The binder covers a patch of strands and loops, edged by a short helix, on a copper-binding protein from a Betaproteobacteria bacterium. Methionine, proline and tryptophan give this surface an oily character, with lysines nearby. The binder is an antibody Fv, numbered sequentially along each chain. Every structure and binding effect here is a computational prediction, not a measurement.

Target: MEMKGVGADKKSEAQSHKGIGTVKKIDPASGKVTIAHGPIATMKWPAMNMTFTVKDKALLGKFSQDKKVEFEFVEQGSDYLITSVK

Starting binder: VH: QVQLVQSGGGVVQPRRSLRLSCAASGFTFSRHWMHWVRQAPGKGLEWVAVIQGDGEDQYYADSVKGRFTVSRDNSKNTLYLQMNSLRAEDTSVYYCARAGALRSRGPSGHDRFETWGQGTLVTVSS VL: QPVLTQPPSASGSPGQRVTISCSGSSSNIGAMDVNWYQQLPGTAPKLLIYSDNKRPSGVPDRFSGSKSGTSASLAISGLQSEDEAVYYCAAADAYIAGHVVFGGGTKLTVL

Computed backbone of the complex, before any changes:
């Protein structure tokens, strides 16, 4: 069965996913954050180290080495973009 | 055509080292996670190690952790397995395997072994 | 010991249907996709089924997969002599990064 998303507005159609993990690495220059996260069922991802992109500098400031975070992200092209963190 | 051609096997004494190679062609090597899977004579398949497409992350089975190192050279389209402190129980045919095509750098499809090398025998014998 | 449990053997006559079970846990089959591999005598394994029930190009539709809870099943209908092989199920571990677990393999004999 083929499932079609919203075809005409691809930039706004990305499904949001939730993760929980520990910050392993922050690269402020590139806006990259590497998180050792638990399983993410909506992606069928196992626990793993993953590098996410944070475009918003205020949001990036909420990450620090070894901090446990709950975060949301979307897939955008070949990147995973964090949209919120607490 | 997607191909994985393996080399570097042989007979080796316990506690010695050996490096296996797996040469890839016909696909964008750096976009795929690559695995090593082994099979002892007359036995089943055992997962050994994986390395992410850009080489940043590696993971190992408990049976080889600390002794084996997986690596890749994306400029040469080649995957390697460095096997140190070899034991008799490491005797196996070693396969390299390409994980499924990834739309992104995430782990989706990382566990789906779409293409396998021909296998190379490593015998650890006194 | 393989993490996923398969019967060590199965058999059927040409034209019949055979099923091969694969039992795991909530940390693998219950959370992650199941893949199946066919290993013909003297050859490397070949991907047969992925994502529980999908077939790669070139795999005939008489091979089918299913999953329920922590168990998976491979079905082969219209059994042919060339189906004689060892069949392995596999899944990633949901909690141990990078890890993939296999079943012990089922040797299928075509009678």
């Amino acid at each position: 069965m083929e499932m079609k998303g919203v075809g005409a507005d691809k930039k706004s159609e990305a499904q949001s996913h939730k993760g929980i993990g520990t910050v392993k690495k922050i690269d402020p220059a590139s806006g990259k954050v590497t998180i050792a996260h638990g399983p993410i069922a909506t992606m069928k991802w196992p626990a793993m180290n993953m590098t996410f992109t944070v475009k918003d500098k205020a949001l990036l400031g909420k990450f620090s080495q070894d901090k446990k975070v709950e975060f949301e992200f979307v897939e955008q092209g070949s990147d995973y973009l964090i949209t919120s963190v607490k | 055509q997607v191909q994985l051609v393996q080399s570097g096997g042989g007979v080796v004494q316990p506690r010695r080292s050996l490096r296996l190679s797996c040469a890839a062609s016909g696909f964008t090597f750096s976009r795929h996670w690559m695995h090593w899977v082994r099979q002892a004579p007359g036995k089943g398949l055992e997962w050994v190690a994986v390395i992410q497409g850009d080489g940043e992350d590696q993971y190992y089975a408990d049976s080889v952790k600390g002794r084996f190192t997986v690596s890749r050279d994306n400029s040469k389209n080649t995957l390697y397995l460095q096997m140190n402190s070899l034991r008799a129980e490491d005797t196996s045919v070693y396969y390299c395997a390409r994980a499924g095509a990834l739309r992104s750098r995430g782990p989706s499809g990382h566990d789906r072994f779409e293409t396998w090398g021909q296998g190379t025998l490593v015998t650890v014998s006194s | 010991q393989p993490v996923l449990t398969q019967p060590p053997s199965a058999s059927g006559s040409p034209g019949q249907r055979v099923t091969i079970s694969c039992s795991g846990s909530s940390s693998n089959i219950g959370a992650m996709d199941v893949n199946w591999y066919q290993q013909l005598p003297g050859t490397a394994p070949k991907l047969l089924i992925y994502s529980d029930n999908k077939r790669p190009s070139g795999v005939p539709d008489r091979f089918s997969g299913s999953k329920s809870g922590t168990s998976a099943s491979l079905a082969i209908s219209g059994l042919q002599s060339e189906d004689e092989a060892v069949y392995y199920c596999a899944a990633a571990d949901a909690y141990i990064a990078g890890h993939v677990v296999f079943g012990g393999g089922t040797k299928l004999t075509v009678l």

Q: What do VL M32G and VL A97P do together?

A: The pair underperforms the starting design in silico by a wide margin. VL Met32 packs against target Lys44 and Pro46, while glycine, with no side chain, keeps no steady contact. VL Pro97 retains alanine's contact with target Met48 and adds Ala47, but VH Ser104 and Pro107 lose packing on target Tyr80 and Pro46, respectively. This step cannot separate the two mutations.

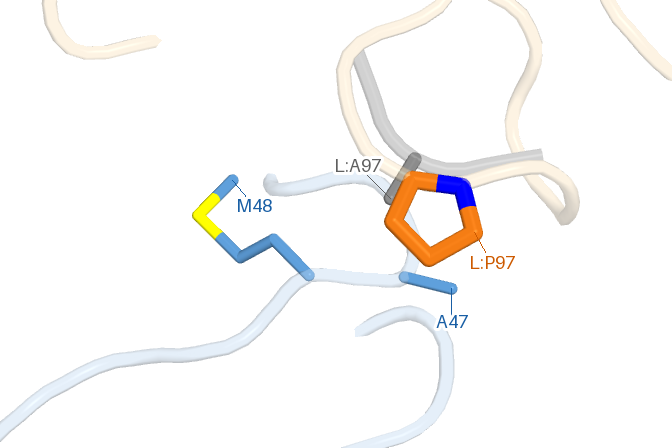
VL A97P beside target Ala47 and Met48, with the old side chain gray, the new one orange and target residues blue. These views use one predicted model apiece and draw its polar contacts as dashes; the discussion ignores those that don't recur across predictions.

Q: How does VH P107M fare?

A: It is predicted to bind more weakly. VH Pro107, in CDR-H3, nestles against target Trp45, Pro46, Met48 and Met50. Methionine misses Pro46, and VH Trp33 loses Met48. Both side chains are nonpolar, so proline's compact, rigid shape may be what suits this spot.

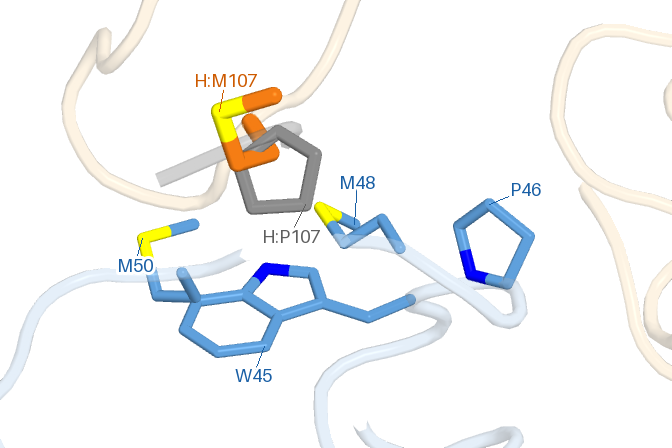
VH P107M with target Trp45, Pro46, Met48 and Met50.

Q: What happens with VL G98I?

A: The mutation is predicted to destabilize the complex. Glycine grazes target Ala47 and Met48, and isoleucine only brushes Pro46 and Ala47. VL Ala94 picks up target Pro39, but VH Ser104 and Pro107 lose the same packing as in step 1. The added bulk seems to disturb the fit.

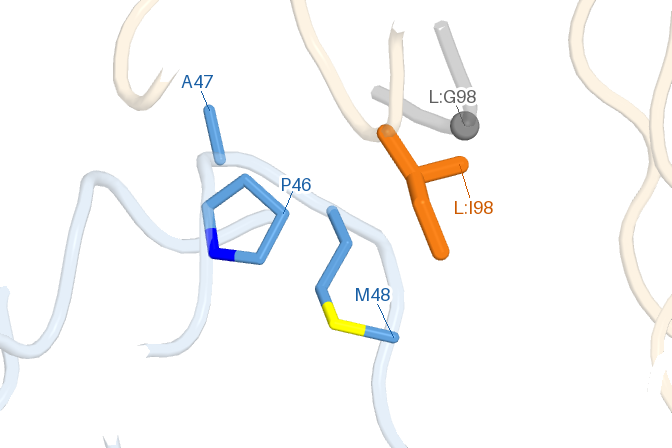
VL G98I with target Pro46, Ala47 and Met48.

Q: And VH R105K?

A: Predicted binding is essentially unchanged, so the starting design remains the running best. Arginine only skims target Met50, Thr51 and Ser78, and lysine has no lasting contact. The swap keeps the positive charge and gives up little.

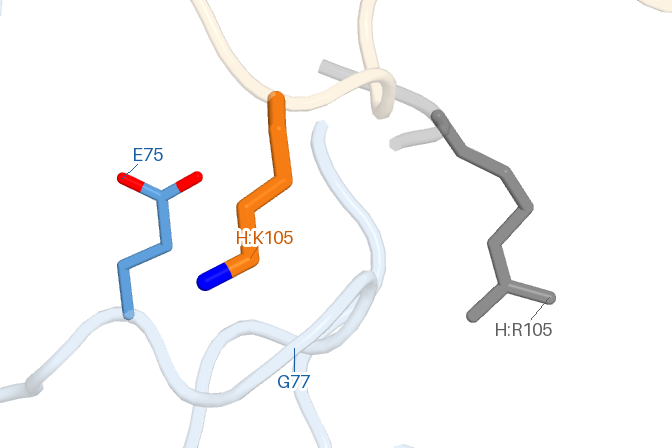
VH R105K near target Glu75 and Gly77, with the old binder laid onto the new pose.

Q: What comes of VH R31S with VH D57Y?

A: This pair outperforms the starting design in silico and becomes the running best. VH position 31 has no steady contact either way. In CDR-H2, VH Asp57 hardly reaches target Asn49, whereas tyrosine's broad ring packs on Thr34 and Asn49. VH Gln52 gains a hydrogen bond to the Asn49 backbone and VH Tyr59 one to its side chain, though VH Ser104 loses packing on target Tyr80. The contacts point to tyrosine, but neither mutation is tested alone.

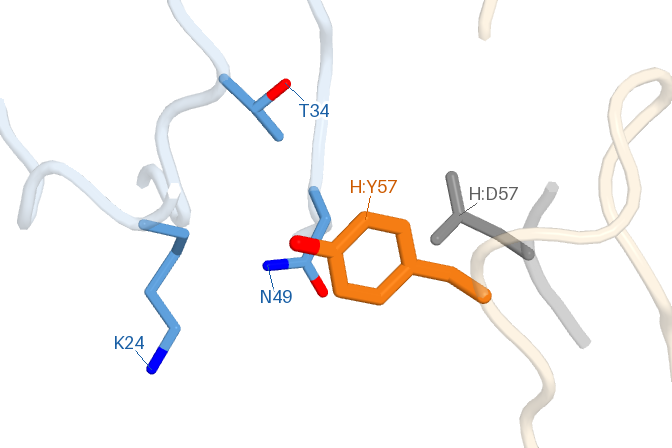
VH D57Y with target Lys24, Thr34 and Asn49.

Q: What about VH Y57D alongside VL Y95I?

A: Weaker binding is predicted. The restored aspartate packs on target Asn49 and hydrogen-bonds to it, but leaves Thr34. The new bonds from VH Gln52 and Tyr59 vanish, as does a salt bridge from VH Glu56 to target Lys25. VL Tyr95 rests on target Pro39, which isoleucine merely grazes. Losing either ring could be responsible.

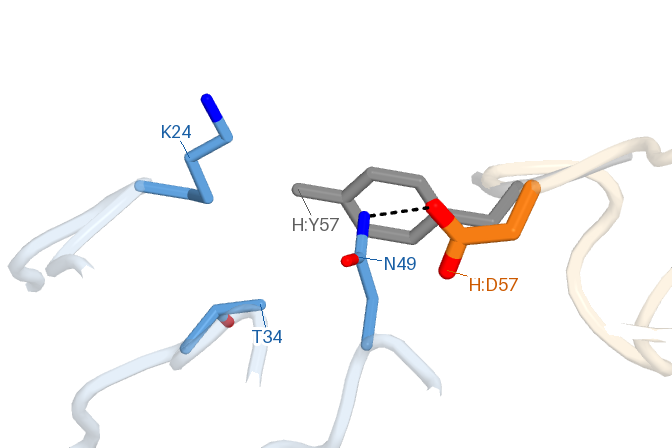
VH Y57D with target Lys24, Thr34 and Asn49.

Q: How does VL A94L compare with the running best?

A: It underperforms in silico. Leucine keeps alanine's backbone-to-backbone hydrogen bond with target Ala47 and adds packing on Pro39 and Ala41, but VL Met32 loses target Pro46. The larger side chain may gain its contacts at the expense of the surrounding fit.

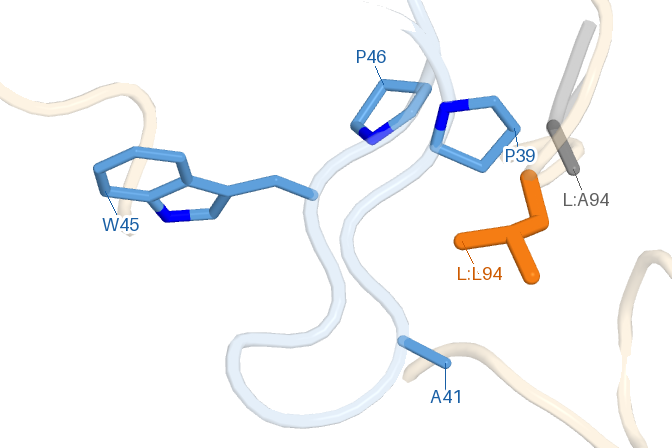
VL A94L with target Pro39, Ala41, Trp45 and Pro46.

Q: What if VH E56Y accompanies VH P107M?

A: The pair is predicted to destabilize the complex severely. Neutral tyrosine cannot replace glutamate's salt bridge to target Lys25 and finds no steady partner. Methionine packs on target Pro46 and Met48, giving up proline's Trp45 and Met50. The pose shifts, with VH Tyr57 moving from target Thr34 to Met48 and VH Trp33 losing Met48. P107M already hurts alone in step 2, and the lost charge pair may compound it.

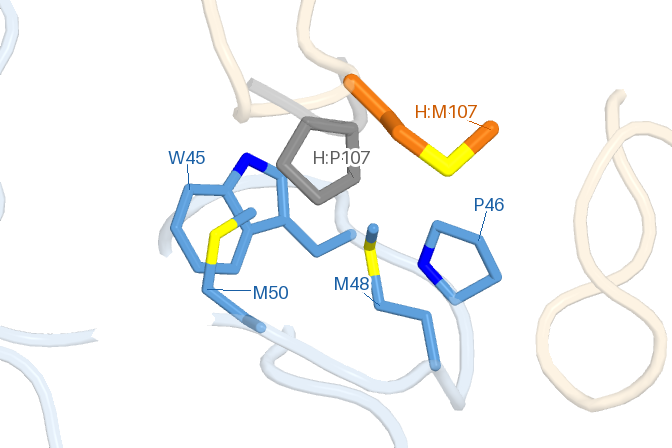
VH P107M with target Trp45, Pro46, Met48 and Met50.

Q: Where does VH L102F with VH P107G lead?

A: The pair performs about as well as the running best in silico and is not kept. VH Leu102 has no steady contact, and phenylalanine just brushes target Tyr80. Glycine reduces proline's packing on target Trp45, Met48 and Met50 to a light touch on Trp45. Either that loss matters little, or phenylalanine offsets it.

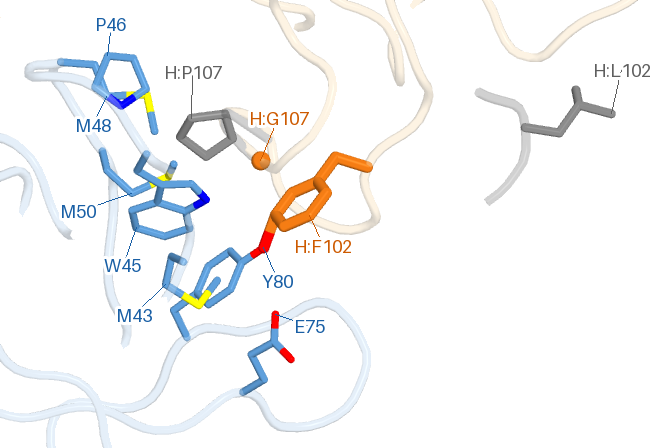
VH P107G and L102F with target residues including Trp45, Met48, Met50 and Tyr80.

Q: What does VH L102F do alone?

A: It is predicted to bind more tightly and joins R31S and D57Y in the running best. Contacts do not explain this: neither side chain steadily touches the target, and VH Gln52 loses its bond to the Asn49 backbone. Phenylalanine might help shape CDR-H3. In hindsight, P107G probably cancels this gain in step 9.

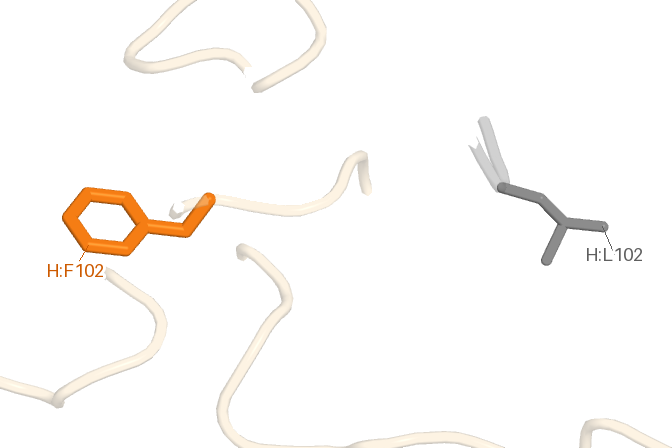
VH L102F, with the old binder laid onto the new pose and no target residue close enough to draw.

Q: How about VH P107Y?

A: Much weaker binding is predicted. Tyrosine abandons proline's patch of target Trp45, Pro46, Met48 and Met50 and only skims Met43 and Lys44. VH Tyr59 and VL Ala97 both lose Met48. VH Arg103 gains a salt bridge to target Asp79 but also nears the like-charged Lys32. The ring appears too large for proline's place.

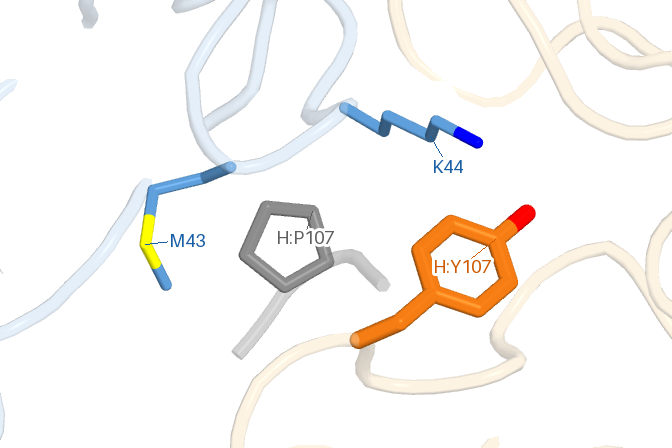
VH P107Y with target Met43 and Lys44, the old binder laid onto the new pose.

Q: What follows from VL Y95I plus VL A97L?

A: In silico, the pair greatly underperforms. Isoleucine again loosens tyrosine's contact with target Pro39. Leucine adds target Ala47 to alanine's Met48 contact, while VH Tyr59 loses its bond to the Asn49 backbone. A new salt bridge from VH Arg105 to target Glu75 is not enough. Crowding at VL position 97 would also fit step 1, though it is never mutated alone.

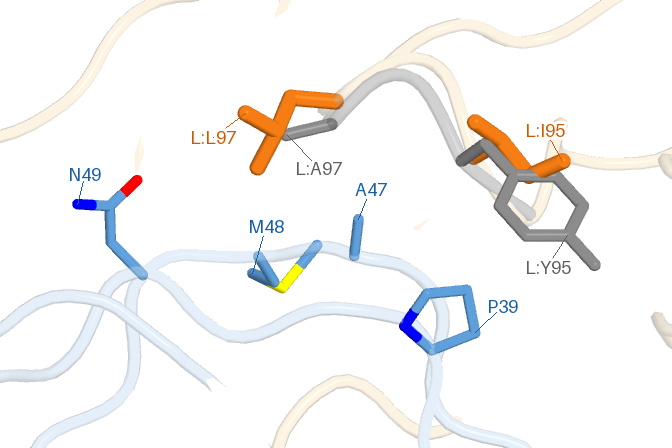
VL A97L and Y95I with target Pro39, Ala47, Met48 and Asn49.

Q: What is the effect of VH G106Y with VL Y95E?

A: They are predicted to destabilize the complex sharply. VH Gly106 grazes target Met50 and Tyr80, and tyrosine brushes only Tyr80. Glutamate hardly touches target Pro39, a nonpolar ring that likely suits tyrosine better. Despite new polar contacts from CDR-H3, VH Pro107 loses target Met48 and Met50, and VH Tyr59 loses Met48.

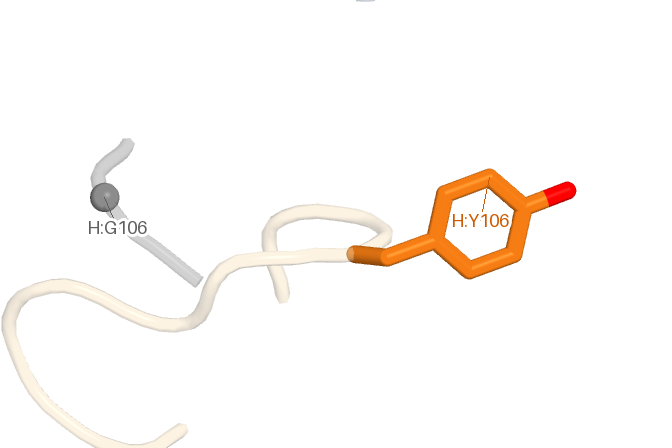
VH G106Y, with the old binder laid onto the new pose and no target residue close enough to draw.

Q: How do VH W33T and VL A94G fare?

A: This variant falls far behind the running best in silico. Its placement on the target is too uncertain to read new contacts. Threonine removes the large ring covering target Met48, and glycine may loosen the backbone that bonds to target Ala47, but both explanations are tentative.

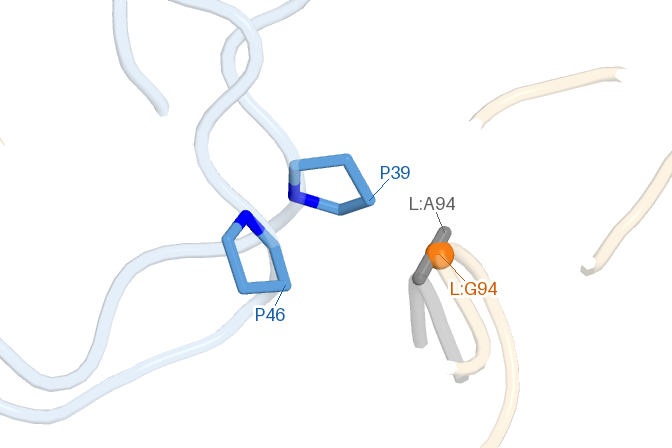
VL A94G with target Pro39 and Pro46, the variant laid onto the earlier design's pose.

Q: What about VH R105N combined with VH G106Y?

A: The combination is predicted to bind more weakly. Both old residues touch the target only lightly, whereas asparagine hydrogen-bonds to target Thr51 and tyrosine packs on Trp45 and Met50. However, VH Tyr59 and VL Ala97 lose target Met48, and Pro46 passes from VH Pro107 to VH His110. As in step 13, tyrosine here may unsettle the packing around Met48.

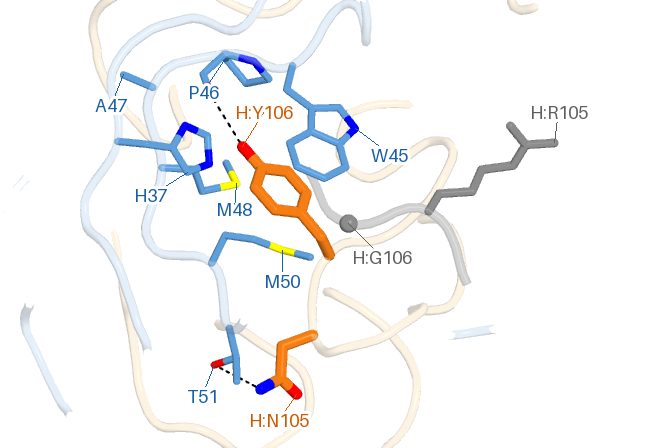
VH G106Y and R105N with target residues including Trp45, Met48, Met50 and Thr51.

The overall best carries VH R31S, D57Y and L102F. It is predicted to bind much more tightly than the starting design, with moderate confidence in the modelled interface.

Final binder: VH: QVQLVQSGGGVVQPRRSLRLSCAASGFTFSSHWMHWVRQAPGKGLEWVAVIQGDGEYQYYADSVKGRFTVSRDNSKNTLYLQMNSLRAEDTSVYYCARAGAFRSRGPSGHDRFETWGQGTLVTVSS VL: QPVLTQPPSASGSPGQRVTISCSGSSSNIGAMDVNWYQQLPGTAPKLLIYSDNKRPSGVPDRFSGSKSGTSASLAISGLQSEDEAVYYCAAADAYIAGHVVFGGGTKLTVL

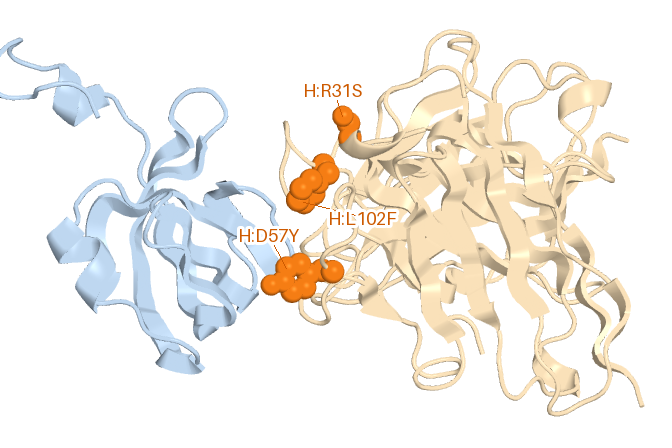
The final complex, with the target pale blue, the binder pale orange and side chains that differ from the start as orange spheres.

The predictions favor a close nonpolar fit around target Met48, supplied by VH Trp33, Tyr59, Pro107 and His110 and VL Ala97. Compact proline at VH 107, which also covers target Trp45, Pro46 and Met50, is preferred over methionine, tyrosine and probably glycine. VH Phe102 helps without steady contact.

Around that core, the favored design places VH Tyr57 on target Thr34 and Asn49, VL Tyr95 on Pro39 and VL Met32 on Pro46. Acidic VH Glu56 and VL Asp33 meet target Lys25 and Lys44, respectively, while hydrogen bonds join VH Tyr59 to Asn49, VH Ser108 to Trp45 and the VL Ala94 backbone to Ala47.

The predictions discourage bulk at VL 94 and 98 and, on evidence from paired mutations only, at VL 97 and VH 106. They also caution against removing the contacting aromatic rings or trading the packing around target Met48 for new contacts at the edge.